The surface this nanobody covers on YtrA, an HTH-type transcriptional repressor from Actinomycetes, is mostly helical: a greasy strip of valines and alanines edged with charged residues, plus a turn rich in glycine and a few loop residues. Nobody has made or tested any binder described here; structures and binding effects alike are computed predictions.

Target: MDPEPGYRIDPGSATPPYEQLRAEIVRRAVDGELSVGARLPTVRALAEQAGVAVNTVARAYRELEGDGVIETRGRAGSFVAAQDDVPASLRAAAVAYAGLAGRLGVPAAEARRVVDEALAAGQPTGRPSGRPTGRPTGRPTG

Starting nanobody: DVQLQASGGGSVQAGGSLRLSCVASQNINNFMFVGWYRQVPGSQRERVALILKRSIMYAGSVEGRFTISRDNAKNSIYLQMNNLKPEDSAVYYCRASSKSSYWGQGTQVTVSS

Predicted starting complex, target first:
Amino acid sequence: MDPEPGYRIDPGSATPPYEQLRAEIVRRAVDGELSVGARLPTVRALAEQAGVAVNTVARAYRELEGDGVIETRGRAGSFVAAQDDVPASLRAAAVAYAGLAGRLGVPAAEARRVVDEALAAGQPTGRPSGRPTGRPTGRPTG
Amino acid sequence: DVQLQASGGGSVQAGGSLRLSCVASQNINNFMFVGWYRQVPGSQRERVALILKRSIMYAGSVEGRFTISRDNAKNSIYLQMNNLKPEDSAVYYCRASSKSSYWGQGTQVTVSS
């Protein structure tokens, strides 16, 4: 039986177990073997799979989060972090939108189309600030 | 269109030292990580050292002998390699990565016994 793709710890190594886990997750993330947004195992599940203490995995995950390799989304779990400059507020809005689309049963393609339409409609000649959403219409003055 | 220019390779006897340099065309603080990889012909590139946001990582085979560092004012990444061994012989590539990954052209390190 091949222990890949699980995580393997070498108890004979001078490298501490938490560092072995951290290094392997970093390697998979930076080499593209773990996709952006991929869900990591729970701390408990990984600890059981790798044969290490829960605290060992928890430490590895904290360090990975501190380095920006993973992010934690509360009860949803831990995920490989997006490597972009999207503002946190914009990301939060996108997650909320995806959740709404899911609850309404809206397919992803349709949800993307709705966002595309909203973005297109929101392209003003200047920043809107209380202006009606209708297009400006100039009348010749005479 | 980030450019990385690696240099500092050469030939050295076992036990010797070399310092590799990599100059980036833009501010290296713009990247999630920077680092050095190496490749022996016929093998995959292997990670040697990375600088992340809050930590530095080394391959086990070089820990204690190699030191990675950076100089933000010069947009440069360095690899100080001490106590070199013949198995350290490889082409060394610097890497800088965010959404996309950028690589230097490589610099040859040859360690003779």
């Amino acid at each position: 039986m091949d222990p890949e793709p699980g995580y393997r710890i070498d108890p004979g190594s001078a490298t501490p177990p938490y560092e072995q886990l951290r290094a392997e997750i970093v390697r998979r993330a930076v080499d593209g073997e773990l996709s952006v947004g991929a869900r990591l195992p729970t701390v408990r599940a990984l600890a059981e799979q790798a044969g290490v203490a829960v605290n060992t995995v928890a430490r590895a995950y904290r360090e990975l989060e501190g380095d920006g390799v993973i992010e934690t989304r509360g009860r949803a779990g831990s995920f490989v972090a997006a490597q972009d400059d999207v503002p946190a507020s914009l990301r939060a809005a996108a997650v909320a939108y995806a959740g709404l689309a899911g609850r309404l049963g809206v397919p992803a393609a349709e949800a993307r189309r709705v966002v595309d339409e909203a973005l297109a409609a929101g392209q003003p000649t200047g920043r809107p600030s209380g202006r009606p959403t209708g297009r400006p219409t100039g009348r010749p003055t005479g | 269109d980030v450019q990385l220019q690696a240099s500092g390779g050469g030939s050295v006897q076992a036990g010797g030292s070399l310092r590799l340099s990599c100059v980036a065309s833009q501010n290296i603080n713009n990247f999630m990580f920077v680092g050095w990889y190496r490749q022996v012909p016929g093998s995959q590139r292997e990670r040697v050292a990375l600088i992340l946001k809050r930590s530095i990582m080394y391959a086990g085979s070089v820990e204690g002998r190699f030191t990675i560092s950076r100089d933000n004012a010069k947009n440069s990444i360095y690899l100080q390699m001490n106590n070199l061994k013949p198995e350290d012989s490889a082409v060394y590539y610097c890497r800088a990565s965010s959404k996309s990954s950028y690589w230097g052209q490589g610099t040859q390190v040859t360690v003779s016994s």

On the target, the greasy strip is A23, V26, A29 and V30, with V69 nearby. The charges are E19, R22, R27, D31 and D67, and G66 and G68 flank D67. The binder reaches this surface with CDR1 (M32, F33), CDR2 (L52 to M57) and CDR3 (R95). The starting design is the first running best, and each variant is compared with the running best of its moment.

### Variant 1: S55G

S55 sits in CDR2, where its side chain hydrogen-bonds to the target's R22 and D67 and its backbone also bonds to D67. Per the model, S55G probably impairs recognition of the target, and by a large margin, so the running best stays. The model finds no placement it trusts for G55. Glycine has no side chain to replace serine's polar contacts, which probably matters here.

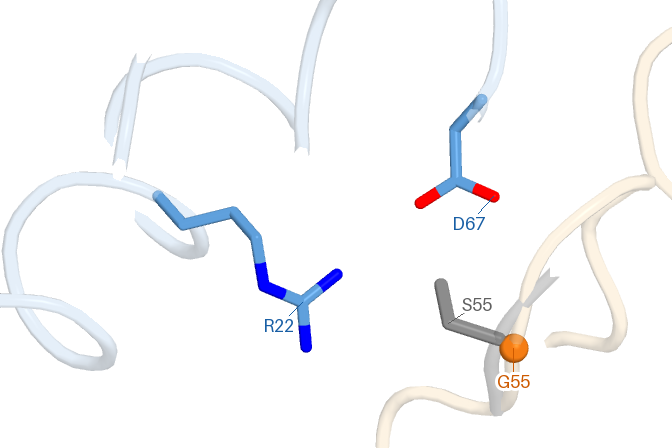
Close-up of S55G laid onto the earlier design's pose, with the old side chain in gray, the new one in orange and the target's R22 and D67 in blue. Throughout, dashed lines are the polar contacts of just the one model drawn; the text goes by what most predictions agree on, which may be fewer bonds.

### Variant 2: K53G

K53, also in CDR2, rests against the target's D67. If we introduce K53G, what we will see is much looser binding, by prediction, and the running best is unchanged. The new residue has no reliable modelled position. A likely reason is the loss of a long, positive side chain beside an acidic residue.

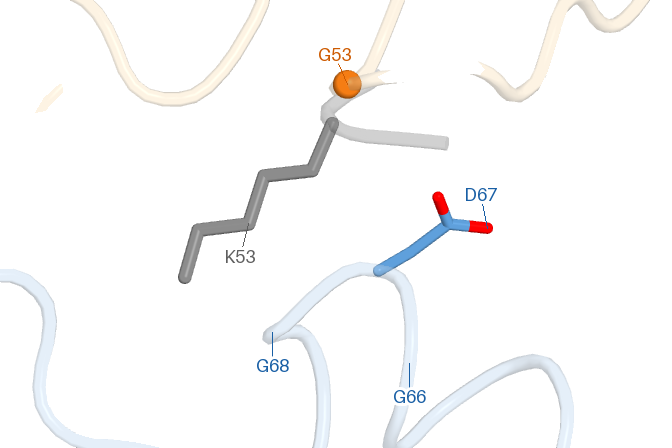
Close-up of K53G laid onto the earlier design's pose, with the target's G66, D67 and G68.

### Variant 3: K53H

Here the same lysine, still against the target's D67, becomes histidine. Once K53H is made, the predicted interaction with the target is badly undermined, and the design is not carried forward. Again the model can't settle on a pose. Histidine is shorter and usually carries less positive charge than lysine, so it may be a poor stand-in next to D67.

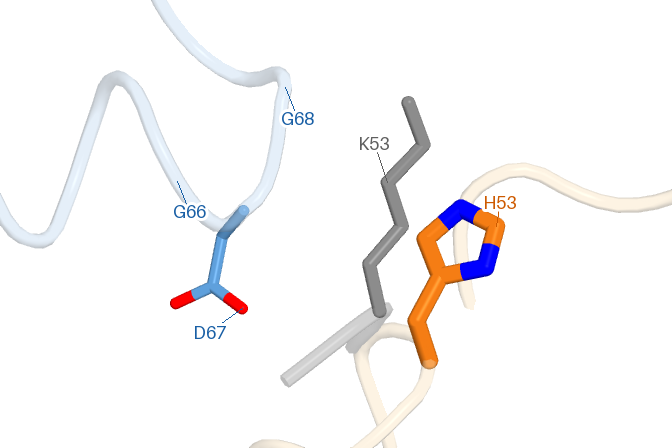
Close-up of K53H laid onto the earlier design's pose, with the target's G66, D67 and G68.

### Variant 4: R54W

R54 lies between those two CDR2 positions. Its side chain sits against the target's G66, while its backbone hydrogen-bonds to D67. Per the model, R54W probably impairs recognition of the target severely, so the running best holds. No dependable contacts can be read for W54. The bulky, uncharged ring may simply not suit this spot.

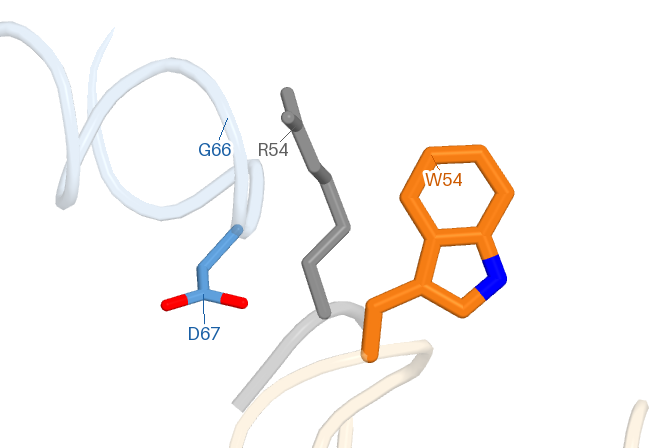
Close-up of R54W laid onto the earlier design's pose, with the target's G66 and D67.

### Variant 5: K99N

K99 is in CDR3, at the edge of the interface, only just within reach of the target's Q83. If we introduce K99N, what we will see is steady binding, as predicted: about level with the running best, which stays in place. N99 now sits against the target's D84. Swapping one marginal contact for another seems to matter little.

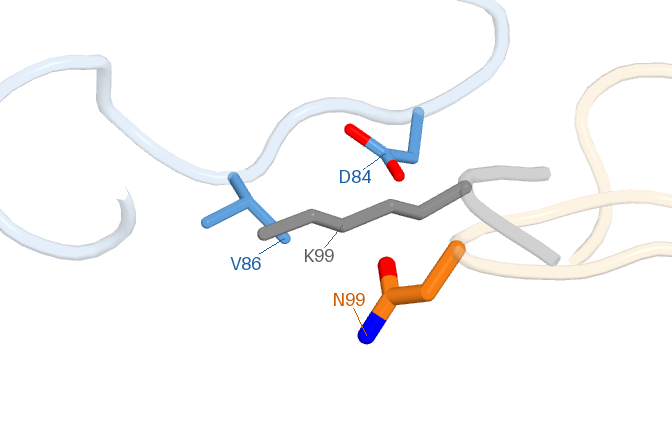
Close-up of K99N with the old binder laid onto the new pose, showing the target's D84 and V86.

### Variant 6: S55K/S98R

This variant changes S55, with its hydrogen bonds to the target's R22 and D67, together with S98 in CDR3, which only grazes Q83. Once S55K/S98R is made, the interaction is heavily undermined, by prediction, and the running best remains. Neither new side chain gets a trustworthy position. K55 would bring positive charge near R22, which may repel it, but the pair was not separated, so the blame can't be assigned.

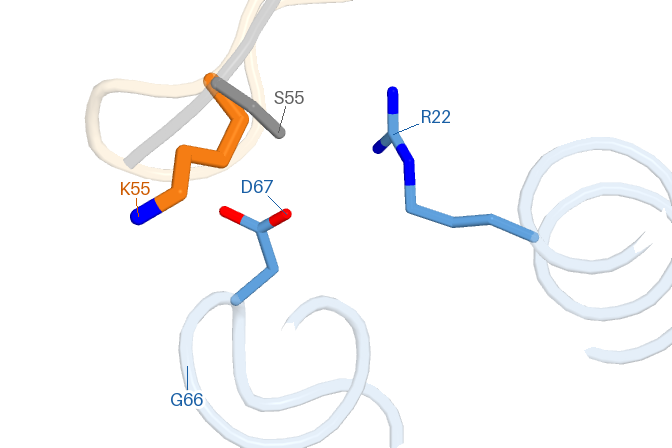
Close-up of S55K laid onto the earlier design's pose, with the target's R22, G66 and D67.

### Variant 7: M57A

M57, at the far end of CDR2, lies across the target's R22, A23 and V26. Per the model, M57A probably impairs recognition of the target by a wide margin, and the running best is kept. The pose is no longer reliable. Alanine is much smaller than methionine, so it probably leaves part of this greasy patch uncovered.

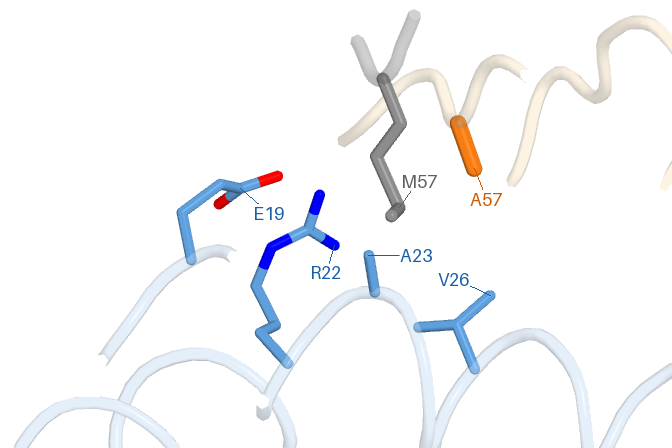
Close-up of M57A, with the target's E19, R22, A23 and V26.

### Variant 8: R54G/S55N

Two neighbors change at once: R54, against the target's G66 with a backbone bond to D67, and S55, bonded to R22 and D67. If we introduce R54G/S55N, what we will see is far looser binding, according to the prediction, so nothing is carried forward. The model is unsure where either residue goes. Asparagine is polar like serine but larger, and glycine removes arginine's side chain entirely; which of the two hurts is unknown.

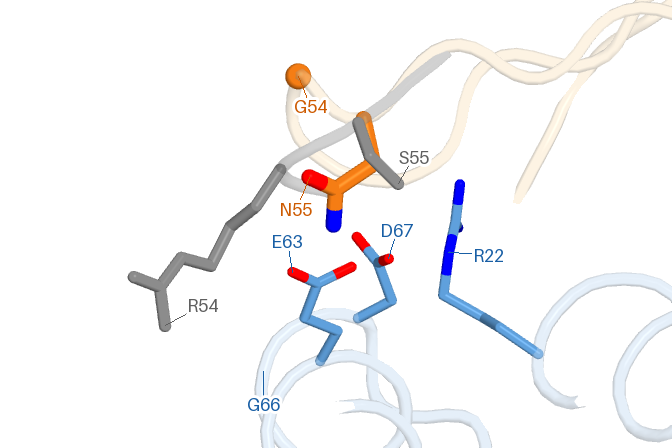
Close-up of R54G/S55N laid onto the earlier design's pose, with the target's R22, E63, G66 and D67.

### Variant 9: L52D/R95S

L52 in CDR2 rests on the target's D67. R95 in CDR3 hydrogen-bonds to the backbone of V30 and forms a salt bridge with D31. Once L52D/R95S is made, the predicted interaction is undermined, plainly though not as drastically as in most of the losses above, and the running best stays. Neither new residue is placed with confidence. Both substitutions move charge the wrong way for an acidic surface, but their shares can't be told apart.

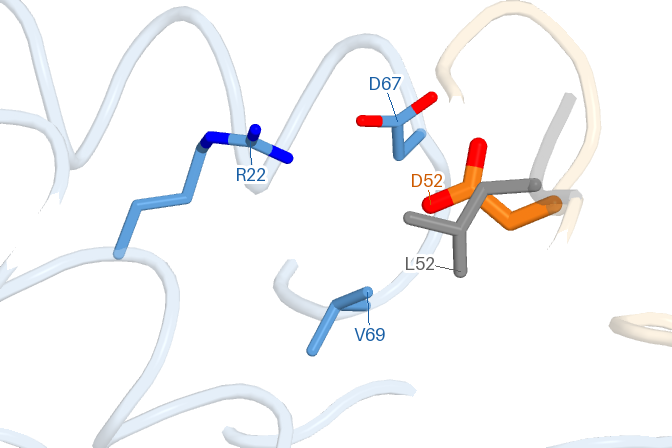
Close-up of L52D laid onto the earlier design's pose, with the target's R22, D67 and V69.

### Variant 10: S55Y

S55 still holds its hydrogen bonds to the target's R22 and D67. Per the model, S55Y probably enhances recognition of the target, and by a large margin, so it becomes the new running best. Y55 hydrogen-bonds to E19 and lies against R22, V26 and D67. The pose shifts too: L52 moves from D67 to V69, K53 from D67 to G68, and R54 trades its G66 contact for a backbone-to-backbone bond with D67. Tyrosine offers both a broad ring and a polar hydroxyl, which probably suits this mixed patch.

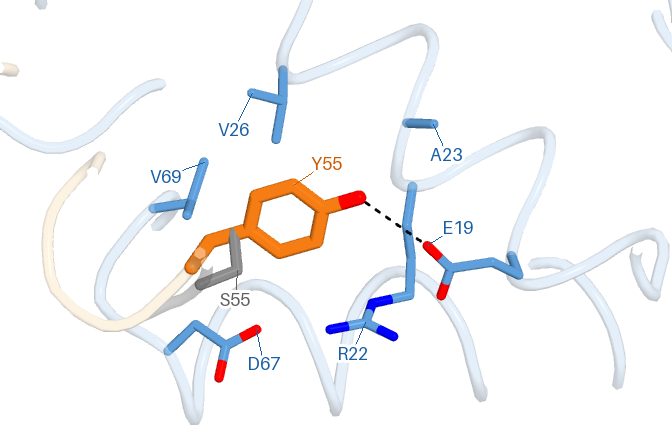
Close-up of S55Y with the old binder laid onto the new pose, showing the target's E19, R22, A23, V26, D67 and V69.

### Variant 11: L50I/K53G

In the shifted pose, L50 in CDR2 rests on the target's V30, while K53 touches G68, hydrogen-bonds to the backbone of A82 and pairs with D84 in a salt bridge. If we introduce L50I/K53G, what we will see is tighter binding, by prediction. The gain is clear, and both substitutions are carried forward. I50 keeps the V30 contact, G53 makes only slight contact with D67, and M57 gains R27. The listed contacts don't explain why losing a salt bridge pays off, and neither substitution can claim the credit alone.

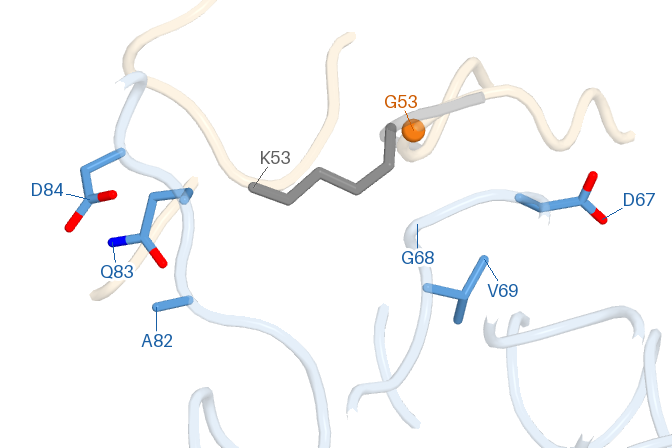
Close-up of K53G, with the target's D67, G68, V69, A82, Q83 and D84.

### Variant 12: S97N

S97 is in CDR3 and has no lasting contact with the target. Once S97N is made, the interaction is nonetheless undermined, in the model's estimate, by a plain margin, and the running best stays. N97 doesn't touch the target either, so the contacts offer no explanation.

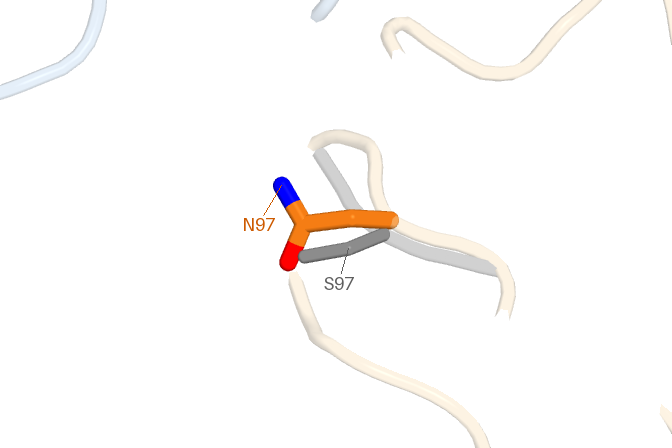
Close-up of S97N with the old binder laid onto the new pose; no target residue is close enough to be drawn.

### Variant 13: I51Y

I51 belongs to CDR2 but makes no steady contact with the target. Per the model, I51Y probably impairs recognition of the target, again plainly, and it is dropped. Y51 gains no contact of its own, though L52 picks up V26. The much larger ring may disturb the loop from within, but the contacts don't show it.

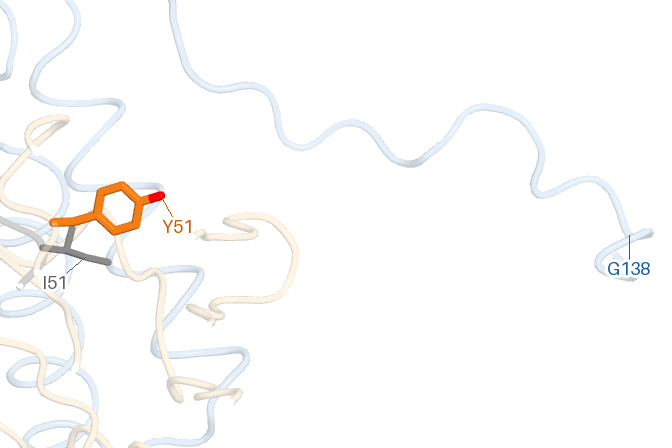
Close-up of I51Y, with the target's G138.

### Variant 14: L52V

L52 now rests on the target's V69. If we introduce L52V, what we will see is much looser binding, as computed, so the running best is unchanged. V52 still touches V69, but the whole pose shifts. Valine is shorter than leucine and may fill this greasy spot less well.

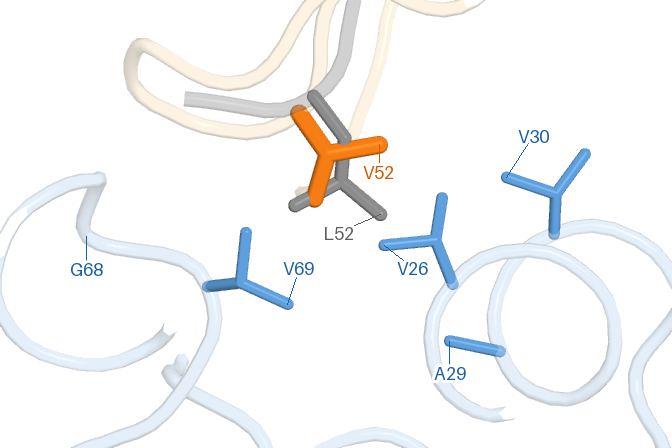
Close-up of L52V, with the target's V26, A29, V30, G68 and V69.

### Variant 15: F33M

F33 in CDR1 lies against the target's V30. Once F33M is made, the predicted interaction is severely undermined, and F33 is retained in the running best. The model no longer commits to a pose. Methionine is greasy too, so the loss probably reflects the missing aromatic ring.

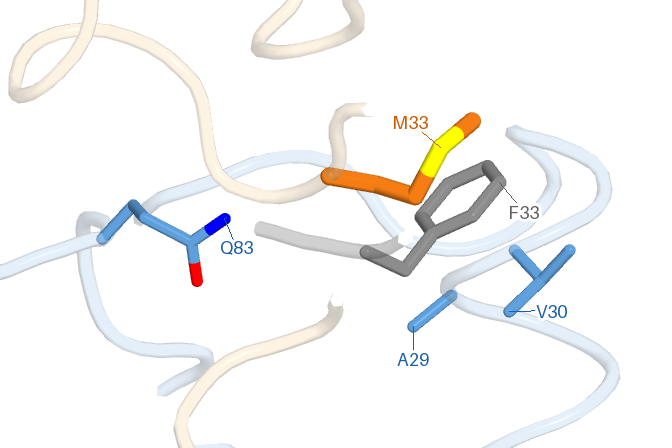
Close-up of F33M, with the target's A29, V30 and Q83.

### Variant 16: I51V

Back to I51, which has no steady contact with the target. Per the model, I51V probably leaves recognition of the target intact: it comes out about even, and the running best stays. V51 makes no contact either, while M32 loses Q83. Valine is close to isoleucine in size and character, which fits the small effect.

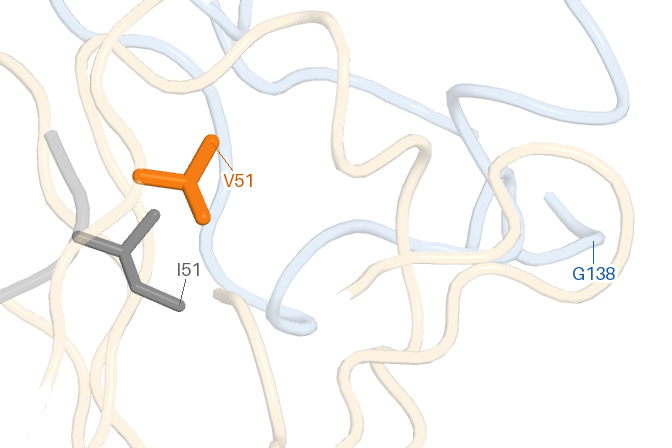
Close-up of I51V, with the target's G138.

### Variant 17: L52M

L52 is still against the target's V69. If we introduce L52M, what we will see is tighter binding, by prediction, a clear gain that makes this the new running best. M52 keeps V69 and adds A29, while M32 loses Q83. Methionine's longer, flexible, greasy side chain probably covers more of this patch.

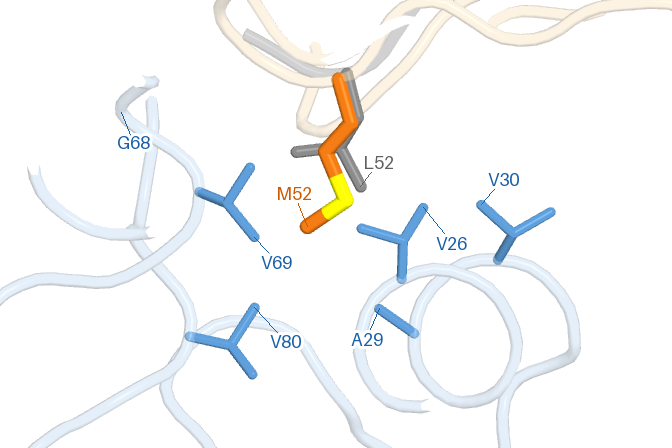
Close-up of L52M, with the target's V26, A29, V30, G68, V69 and V80.

### Where the design ends up

The overall best carries L50I, L52M, K53G and S55Y, and is predicted to bind far better than the starting design.

Final nanobody: DVQLQASGGGSVQAGGSLRLSCVASQNINNFMFVGWYRQVPGSQRERVAIIMGRYIMYAGSVEGRFTISRDNAKNSIYLQMNNLKPEDSAVYYCRASSKSSYWGQGTQVTVSS

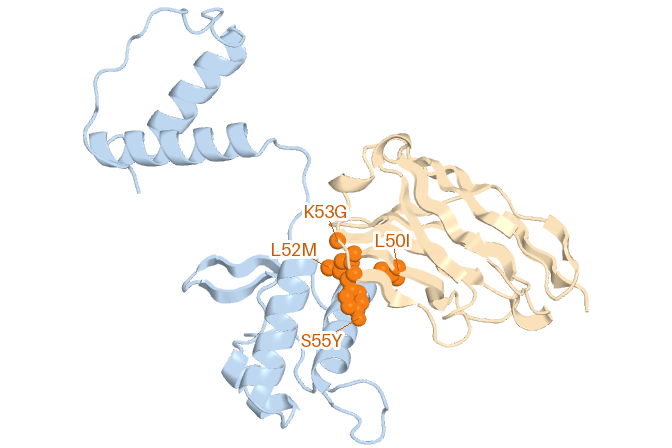
The whole final complex, with the target in pale blue, the binder in pale orange and the side chains that differ from the start as orange spheres.

### What this target wants from a binder

The predictions favor a CDR2 that covers the greasy helix strip and still answers the charges around it. Position 55 carries much of this: tyrosine bonds to E19 and covers R22, V26 and D67, while glycine fails, as do lysine and asparagine in paired variants. Position 52 favors a long, greasy side chain against A29 and V69; valine falls short, and aspartate fared badly alongside R95S. Keep M57 over A23, V26 and R27, and F33 on V30.

Keep R54 as well. In the final model it bonds to the backbone of G66 and, through its own backbone, to D67. Around D31, positive charge looks useful: framework R47 pairs with it, while R95 holds the backbone of V30.

Position 53 depends on context. Glycine fails in the starting pose but is tolerated, perhaps even helpful, once Y55 is present and L50I comes with it. Finally, avoid assuming that residues without target contacts are free to change: I51V is harmless, but I51Y and S97N are both predicted to cost binding.